# Tuning an antibody against an EthD domain-containing protein

The starting design is an antibody Fv that sits across a mostly helical face of its target, an EthD domain-containing protein.

Target: MGKSQGLFSVTISAKRKPGMDEDAYHKYISETHAGHLKHLLVEKKIVDYTMDIENLFPNLPSINRSPYDAFVTIVFRNIEDYVSVKNDPHYMSVVNPDHGNFADGPSTMMSFGWFEKHVADGKLVEG

Starting design: VH: EVQLQQSGAELVRPGALVKLSCKASGFTFTLYVMHWVKQRPEQGLELIGWIYLGNGVTIYDPKFQDKASITADTSSNTAYLQLSSLTSEDTAVYYCARNDFLALAYWGQGTTLTVSS VL: DIKMTQSPSSMSASLGESVTITCKASRDIFNELSWYQQKPWKSPKTLIYYADQLNDGVPSRFSGSGSGQDYSLTISSLESDDTATYYCLQLFTKYFTFGSGTKLELK

The two are predicted to dock like this:
């Protein structure tokens, strides 16, 4: 088992809906989708909600670039906090179906793991 | 272990009102959603609606909007389904089931309701 | 709302055969589909969640597949205990929708 700072995460690896413009996708997930979700996450005591929106620095050398358009991470202290987000009526009625407006269902992947910070805001995290 | 224990069979007359119960144990009641499902013989499974046990917010399938009332009592870890203006079409088995956001993972044993004149 | 088209409505098969039941959703449901087995006079039992994940205690001869709008349940090496009605359920929207069911009988 790896060292735990009492944090867990889920990461969603996603591709945009077939035919969706790349700039429209970036705008939609950052503004519209995040707008539907972020206040619920605060209410349920979620620690962090971040997006890694892909295809930046195309000239930086890389052996294998990811085929995904975005990686979305939700960080939480207790699995119950994450479960309470997923079971919330707002999530079930608004947030979950909204994925149909921007995401490709067949290519979506999820991973769960321990979340560790080692540098934060340019400073070492003292363990 | 998760358990959902439903109330016993009911025999009622048309036009009456009935309240069915589903007592939960083995999990944090207020973290989950409880579903109610109707099954008539040869008609398959139908969603009636569900309640978020954390705050009492309910969602009803439009077909049951004027028929069903779903409530819960967090002090007794019990969800309820009330059915009004009963007719022969309400004769069915009624299930409660807990949603785990991926499936209706746990089911009660079912309550048989018979509406007979 | 999402329409779930389940087929066939009934089927007969012999011990040891492999059978496939299908559910088609009217739109992409992001693998948020589960499969249930219901034996006469019993409550439904969860077989598969998230399209292809086998629930604990379910024999490995049951398997789920599919994505997008098209999903399947396959039962390999049929046993007499598999006589049941099978349902799919979409959980993508707030109005959860069951398929109409598939009654499986063994010859």
């Amino acid at each position: 088992m790896g060292k735990s700072q009492g944090l867990f995460s889920v990461t969603i690896s996603a591709k945009r809906k077939p035919g969706m413009d790349e700039d429209a996708y970036h705008k939609y997930i950052s503004e519209t989708h995040a707008g539907h979700l972020k206040h619920l996450l605060v209410e349920k005591k979620i620690v962090d909600y971040t997006m890694d929106i892909e295809n930046l620095f195309p000239n930086l050398p890389s052996i294998n670039r990811s085929p995904y358009d975005a990686f979305v991470t939700i960080v939480f202290r207790n699995i119950e906090d994450y479960v309470s987000v997923k079971n919330d009526p707002h999530y079930m009625s608004v947030v979950n179906p909204d994925h149909g407006n921007f995401a490709d269902g067949p290519s979506t992947m999820m991973s769960f793991g321990w979340f560790e910070k080692h540098v934060a805001d340019g400073k070492l995290v003292e363990g | 272990e998760v358990q959902l224990q439903q109330s016993g069979a009911e025999l009622v007359r048309p036009g009456a009102l009935v309240k069915l119960s589903c007592k939960a144990s083995g999990f944090t009641f207020t973290l989950y959603v409880m579903h109610w499902v109707k099954q008539r013989p040869e008609q398959g499974l139908e969603l009636i609606g569900w309640i978020y046990l954390g705050n009492g917010v309910t969602i009803y399938d439009p077909k049951f909007q004027d028929k069903a009332s779903i409530t819960a009592d967090t002090s007794s870890n019990t969800a309820y389904l009330q059915l009004s203006s009963l007719t022969s079409e309400d004769t069915a088995v009624y299930y409660c089931a807990r949603n785990d956001f991926l499936a209706l993972a746990y089911w009660g044993q079912g309550t048989t309701l018979t509406v007979s004149s | 709302d999402i329409k779930m088209t389940q087929s066939p409505s009934s089927m007969s098969a012999s011990l040891g055969e492999s059978v496939t039941i299908t559910c088609k959703a009217s739109r992409d449901i992001f693998n948020e589909l589960s499969w249930y087995q219901q034996k006469p006079w019993k409550s439904p039992k969860t077989l598969i969640y998230y399209a292809d994940q086998l629930n604990d205690g379910v024999p490995s001869r049951f398997s789920g597949s599919g994505s997008g709008q098209d999903y399947s349940l396959t039962i390999s090496s049929l046993e007499s205990d598999d006589t049941a009605t099978y349902y799919c359920l979409q959980l993508f929207t707030k109005y959860f929708t069951f398929g109409s069911g598939t009654k499986l009988e063994l010859k």

Numbering is sequential along each chain, and binder residues carry a VH or VL label. VH Leu31, Val33, Trp50, Tyr52 and Phe101 cover the target from Glu80 to Met92. Further along, VL Phe92 rests on target Asn96 and Pro97, and VL Phe30 lies over the stretch from target His99 to Gly105. All structures and outcomes here are computed, so they are plausible but untested.

## VH L31Y + VH I59T + VL T93K

What does a tyrosine in CDR-H1 do alongside two polar substitutions?

Prediction: The design is expected to bind much more weakly and is dropped. VH Leu31 originally lies against target Glu80, Val83 and Ser84, while the other two positions only graze the target. A bulky ring may crowd that helix, but no reliable pose emerges to confirm it.

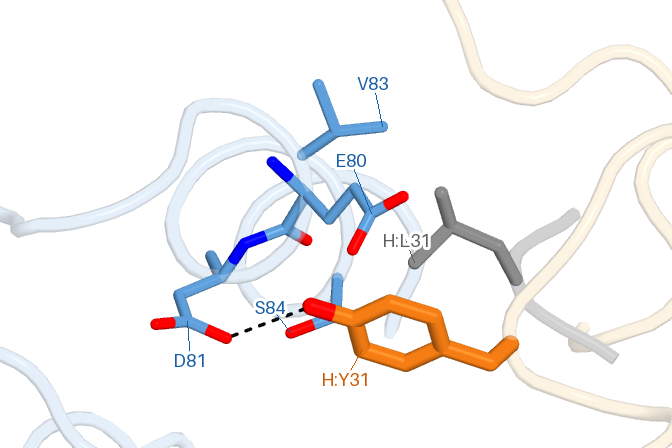
VH L31Y near target Glu80, Val83 and Ser84, with the old side chain gray, the new one orange and target residues blue. The close-ups each come from a single predicted structure, whose polar contacts are dashed; the text counts only contacts that most of the models share.

## VH L31D + VL F92W + VL T93N + VL K94I

How does an acidic residue in CDR-H1 combine with a rewritten CDR-L3?

Prediction: These mutations greatly weaken modelled binding and are discarded, with the placement uncertain. VH Asp31 could repel target Glu80. The VL changes may also disturb packing on target Ser93, Asn96 and Pro97.

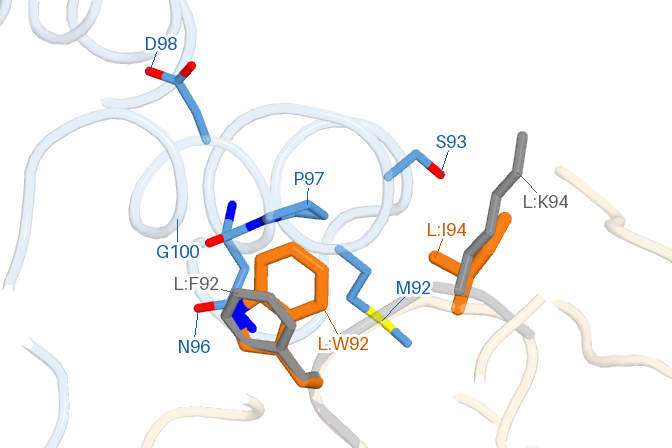
VL F92W + VL K94I, laid onto the earlier pose near target Ser93, Asn96 and Pro97.

## VH N99R + VL D28T + VL F30L + VL F92L

Can leucines replace two VL rings while the loop charges shift?

Prediction: Far weaker binding is predicted, so the start stays. The complex is unresolved, but leucine probably covers less of target Asn96 to Gly105 than flat phenylalanine does. The hydrogen bond from VL Asp28 to the backbone of target Gly105 is also at risk.

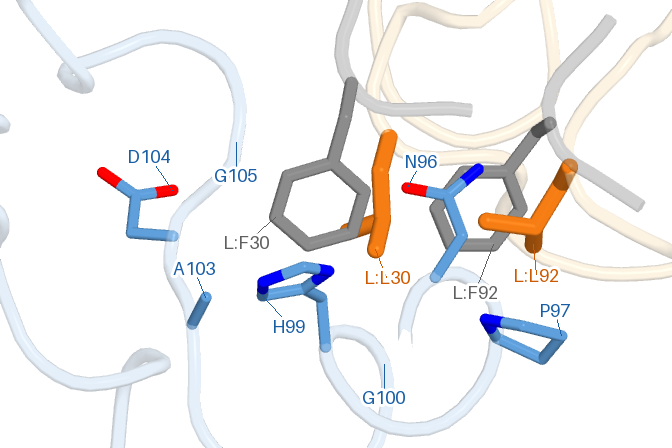
VL F30L + VL F92L beside target Asn96, Pro97, His99 and Gly105.

## VH V33Y + VH F101Y + VL F30T

What if VH gains two tyrosines and VL gives up a ring?

Prediction: This design is expected to bind much more weakly and is set aside. Tyrosine may be too large where VH Val33 meets target Asn87, and threonine too small to replace VL Phe30. Without a dependable structure, both remain guesses.

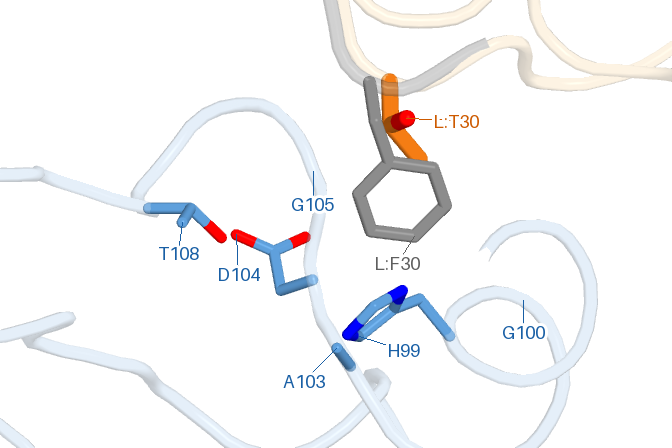
VL F30T, laid onto the earlier pose near target His99, Ala103 and Gly105.

## VH L31F + VH V57I + VH F101Y + VL D28Q

How do four larger side chains fare?

Prediction: They sharply weaken computed binding and are not kept. The original VH residues already touch target Val83, Pro89 and Lys86, respectively, so there may be little room to grow. The new arrangement is too uncertain to tell.

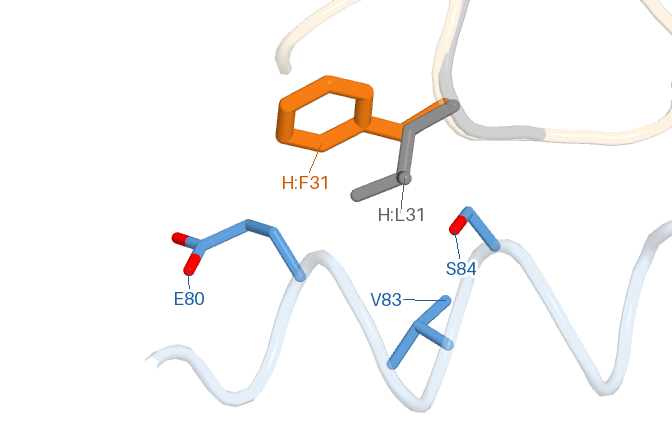
VH L31F, laid onto the earlier pose near target Glu80, Val83 and Ser84.

## VH V33S + VH N99H + VH A103G

What follows from trimming two side chains and adding a histidine?

Prediction: The design is predicted to bind more tightly and becomes the best design so far. VH His99 packs against target Met92, whereas the asparagine only brushed target Asn87. VH Ser33 touches that Asn87 more lightly than valine did, and VH position 103 makes no lasting contact. Either new packing or relieved crowding could contribute.

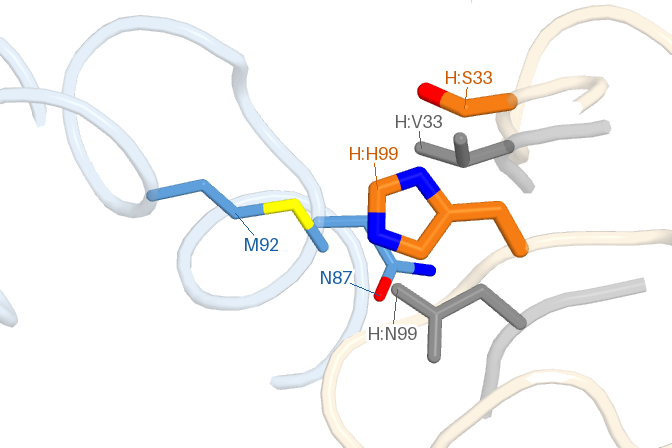
VH V33S + VH N99H with target Asn87 and Met92.

## VH Y52Q + VL F30L + VL F92S

Can three aromatic residues give way to non-aromatic ones?

Prediction: The exchange is expected to weaken binding greatly and is rejected. It removes the rings lying on target Pro89, Gly100 and Pro97. Such residues offer good surfaces for flat side chains, which may explain why no clear pose remains.

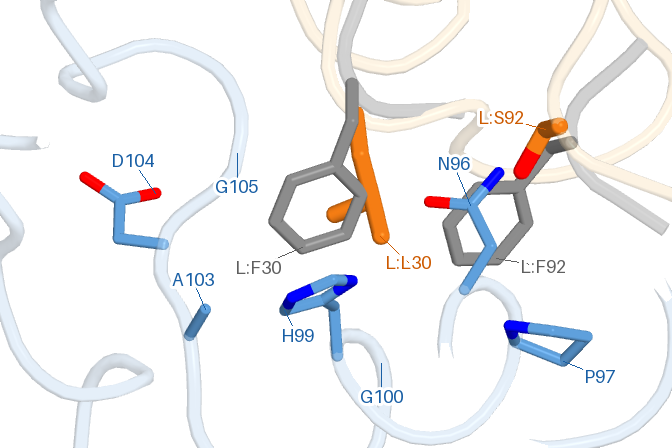
VL F30L + VL F92S near target Asn96, Pro97 and Gly100.

## VH Y32R + VL R27D + VL D28F

What happens when charges are rearranged in CDR-H1 and CDR-L1?

Prediction: Modelled binding is far weaker, with no trustworthy pose, and the mutations are dropped. Replacing VL Asp28 removes a like charge near target Asp104, but also the side chain that bonds to target Gly105. The other two positions had only marginal contacts, though their new charges could matter.

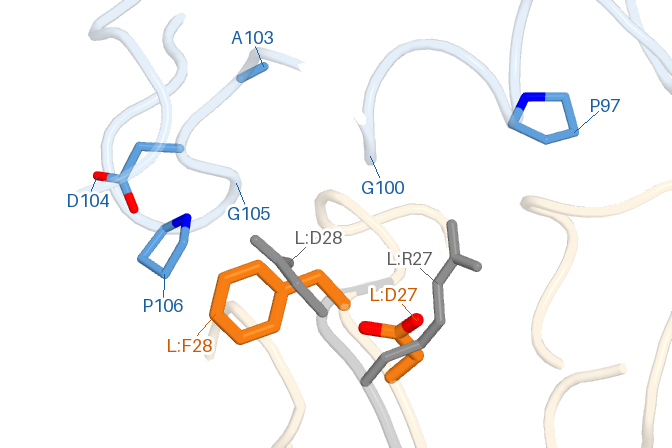
VL R27D + VL D28F near target Pro97, Asp104 and Gly105.

## VH Y32F + VH D100Y + VL F30H + VL F92I

Do histidine and isoleucine suit the VL phenylalanine sites, alongside two VH changes?

Prediction: The design is expected to bind much more weakly and goes no further. Both original VH residues only skim target Asn87, while the VL rings pack broadly. A more polar ring and a branched chain may copy that packing poorly, although their placement is unresolved.

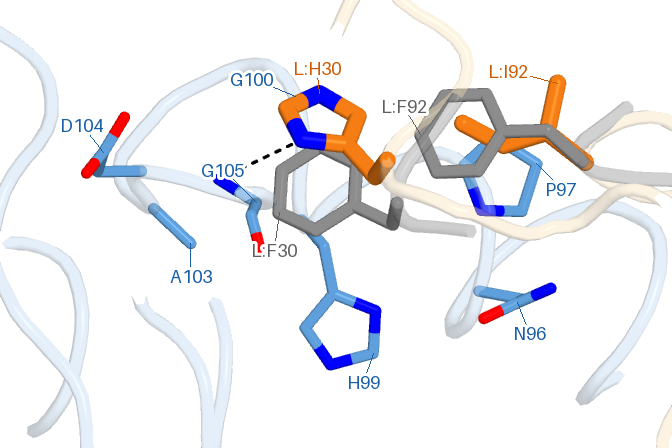
VL F30H + VL F92I beside target Asn96, Pro97, His99 and Asp104.

## VH V57T + VL D28P + VL E32P

What do two prolines in CDR-L1 and a threonine in CDR-H2 bring?

Prediction: They weaken computed binding severely and are discarded. Proline cannot reproduce the side-chain hydrogen bonds from VL Asp28 to target Gly105 or from VL Glu32 to target Asn96. It may also reshape the loop, but there is no settled structure to check.

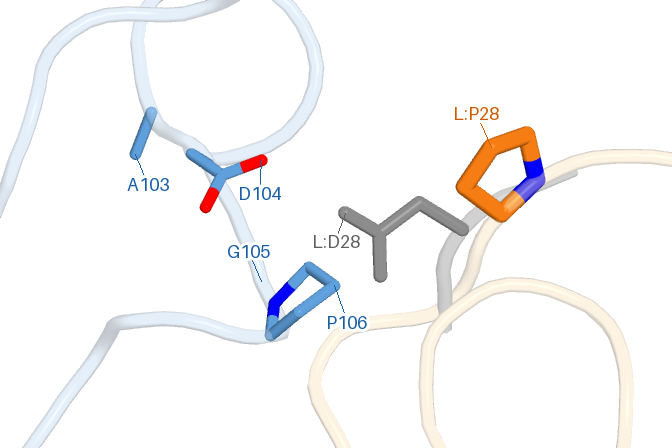
VL D28P, laid onto the earlier pose near target Asp104, Gly105 and Pro106.

## VH L31S + VH Y52F + VH I59L + VH F101L

How does the design respond to changes in all three VH loops?

Prediction: It is predicted to bind far more weakly and is not retained. VH Ser31 touches target Glu80, giving up leucine's packing on Val83 and Ser84 and a backbone bond to Asn87. VH His99 also leaves target Met92. These losses may outweigh the wider contacts of VH Phe52 and Leu101.

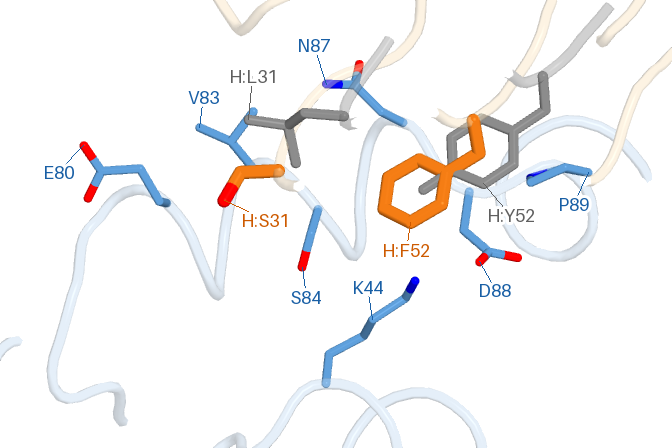
VH L31S + VH Y52F with target Lys44, Glu80, Asn87 and Pro89.

## VH F101L + VH L102F + VL Q53L + VL L91S

What if two CDR-H3 neighbours trade side chains, with two VL changes added?

Prediction: Together they strengthen modelled binding, giving a new best design so far. VH Phe101 lay on target Lys86 with a backbone bond to Asn87; leucine loses that bond but reaches target Tyr82 and Val83 as well as Lys86. It plausibly fits this hydrophobic patch better. The other mutations make little or no contact here, yet cannot be ruled out.

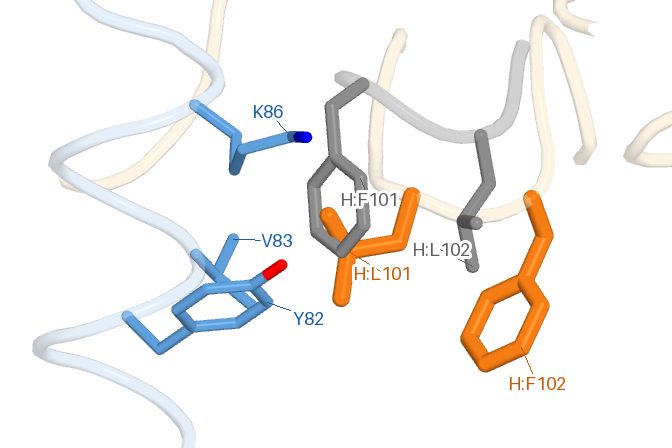
VH F101L + VH L102F near target Tyr82, Val83 and Lys86, with the old binder laid onto the new pose.

## VH N55S + VH H99N

What does restoring asparagine in CDR-H3 do, along with a serine in CDR-H2?

Prediction: This design is expected to bind more tightly, and both mutations are carried forward. VH Asn99 trades packing on target Met92 for a hydrogen bond to target Asn87. VH Ser33 now bonds to that residue too, while VH Leu31 loses its bond there and VH Ser55 lacks the former faint contact with target Pro89. Amides both donate and accept hydrogen bonds, so VH Asn99 may work better beside serine than beside the original valine.

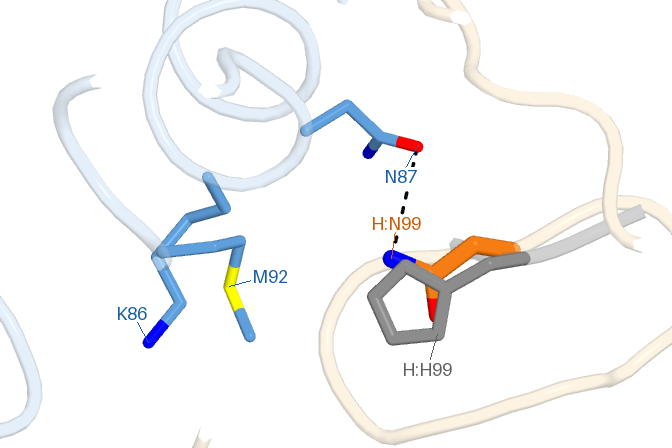
VH H99N with target Lys86, Asn87 and Met92.

## VH S33A + VH I59T + VH D100T + VL F92Y

What comes of removing one hydroxyl and adding others elsewhere?

Prediction: Computed binding is weaker, so the best design so far stands. VL Tyr92 adds hydrogen bonds to the target backbone at Asn96, Pro97 and Gly100. However, VH Ala33 loses serine's side-chain bond to target Asn87, and VL Phe30 slips off target Asp104, which may cost more.

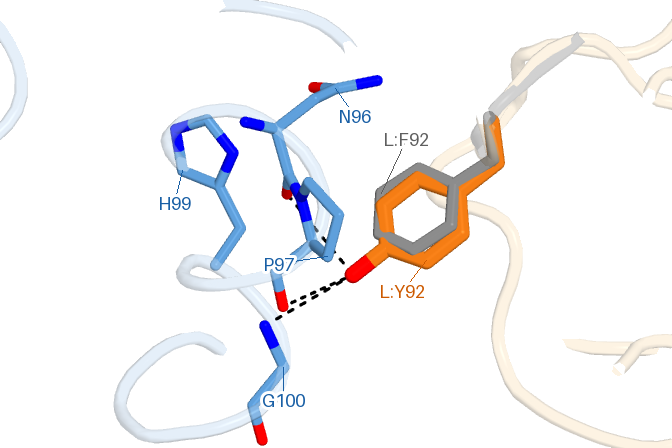
VL F92Y beside target Asn96, Pro97 and Gly100.

## VH L101F + VL K94Q

How does a return to phenylalanine pair with glutamine in CDR-L3?

Prediction: The pair is predicted to weaken binding and is left out. VH Phe101 loses target Tyr82 and Val83, and the bonds from VH Ser33 and Asn99 to target Asn87 disappear. New bonds from VL Gln94 to target Ser93 and from the VH Leu31 backbone to target Asn87 apparently do not compensate.

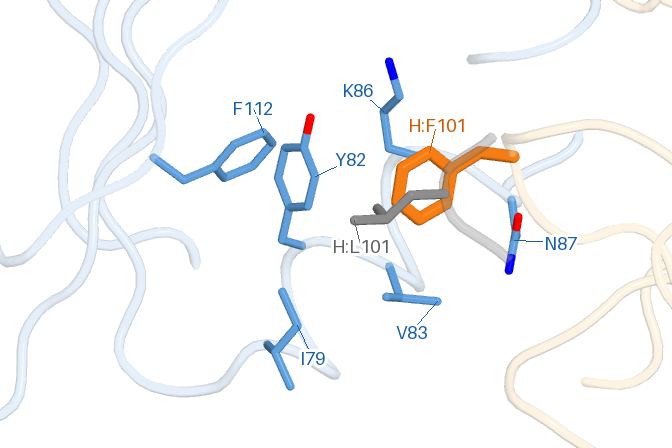
VH L101F with target Tyr82, Val83, Lys86 and Asn87.

## VH Y52N + VH V57T + VH L101M + VL S91T

Does a more polar CDR-H2 work with methionine in CDR-H3 and threonine in CDR-L3?

Prediction: The design is expected to bind more weakly and is not adopted. VH Met101 and Thr57 keep their predecessors' partners, and VL Thr91 stays peripheral. VH Asn52 bonds to the backbone of target Asn87 but loses tyrosine's bond to target Lys44 and its packing on Asn87 and Asp88, a plausible source of the decline.

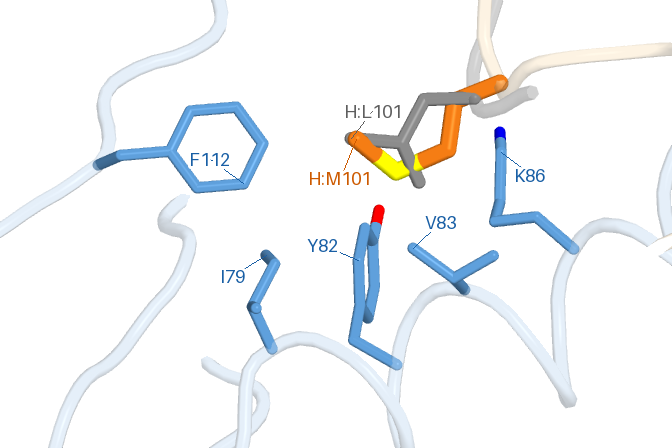
VH L101M near target Tyr82, Val83 and Lys86.

## What this target wants from a binder

The best design overall carries VH V33S + VH N55S + VH F101L + VH L102F + VH A103G + VL Q53L + VL L91S. It is predicted to bind far more tightly than the start, with a confidently modelled interface.

Final design: VH: EVQLQQSGAELVRPGALVKLSCKASGFTFTLYSMHWVKQRPEQGLELIGWIYLGSGVTIYDPKFQDKASITADTSSNTAYLQLSSLTSEDTAVYYCARNDLFGLAYWGQGTTLTVSS VL: DIKMTQSPSSMSASLGESVTITCKASRDIFNELSWYQQKPWKSPKTLIYYADLLNDGVPSRFSGSGSGQDYSLTISSLESDDTATYYCLQSFTKYFTFGSGTKLELK

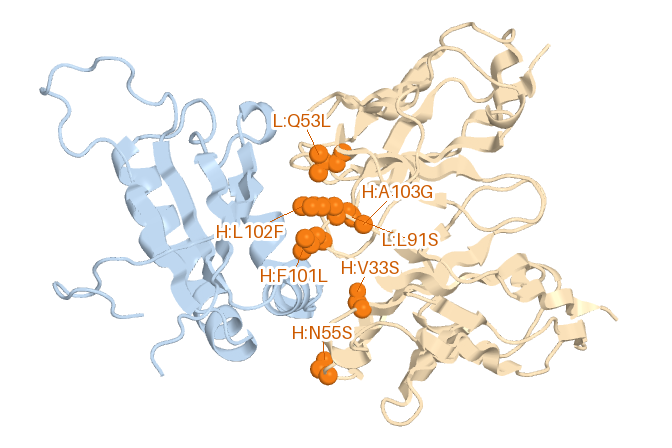
The final complex, with the target pale blue, the binder pale orange and side chains that differ from the start as orange spheres.

The predictions favor compact polar partners for target Asn87, supplied by VH Ser33, VH Asn99 and the backbone of VH Asp100. Around them they favor hydrophobic packing: VH Leu31 on target Glu80 and Ser84, VH Leu101 on target Tyr82, Val83 and Lys86, and VH Phe102, which in the final complex reaches target Met110 and Phe112.

Aromatic rings appear to suit the remaining surface, with VH Trp50 and Tyr52 on target Pro89, VL Phe92 on target Pro97, and VL Phe30 around target Gly100. Acidic side chains add polar anchors: VL Asp28 bonds to target Gly105, while VL Glu32 bonds to target Asn96 and forms a salt bridge with target Lys86.

The predictions disfavor designs that replace VH Leu31, VH Tyr52, VL Asp28, VL Phe30 or VL Phe92, although none of these changes is tested alone. They also favor keeping the hydrogen bonds around target Asn87 over trading them for new ones elsewhere.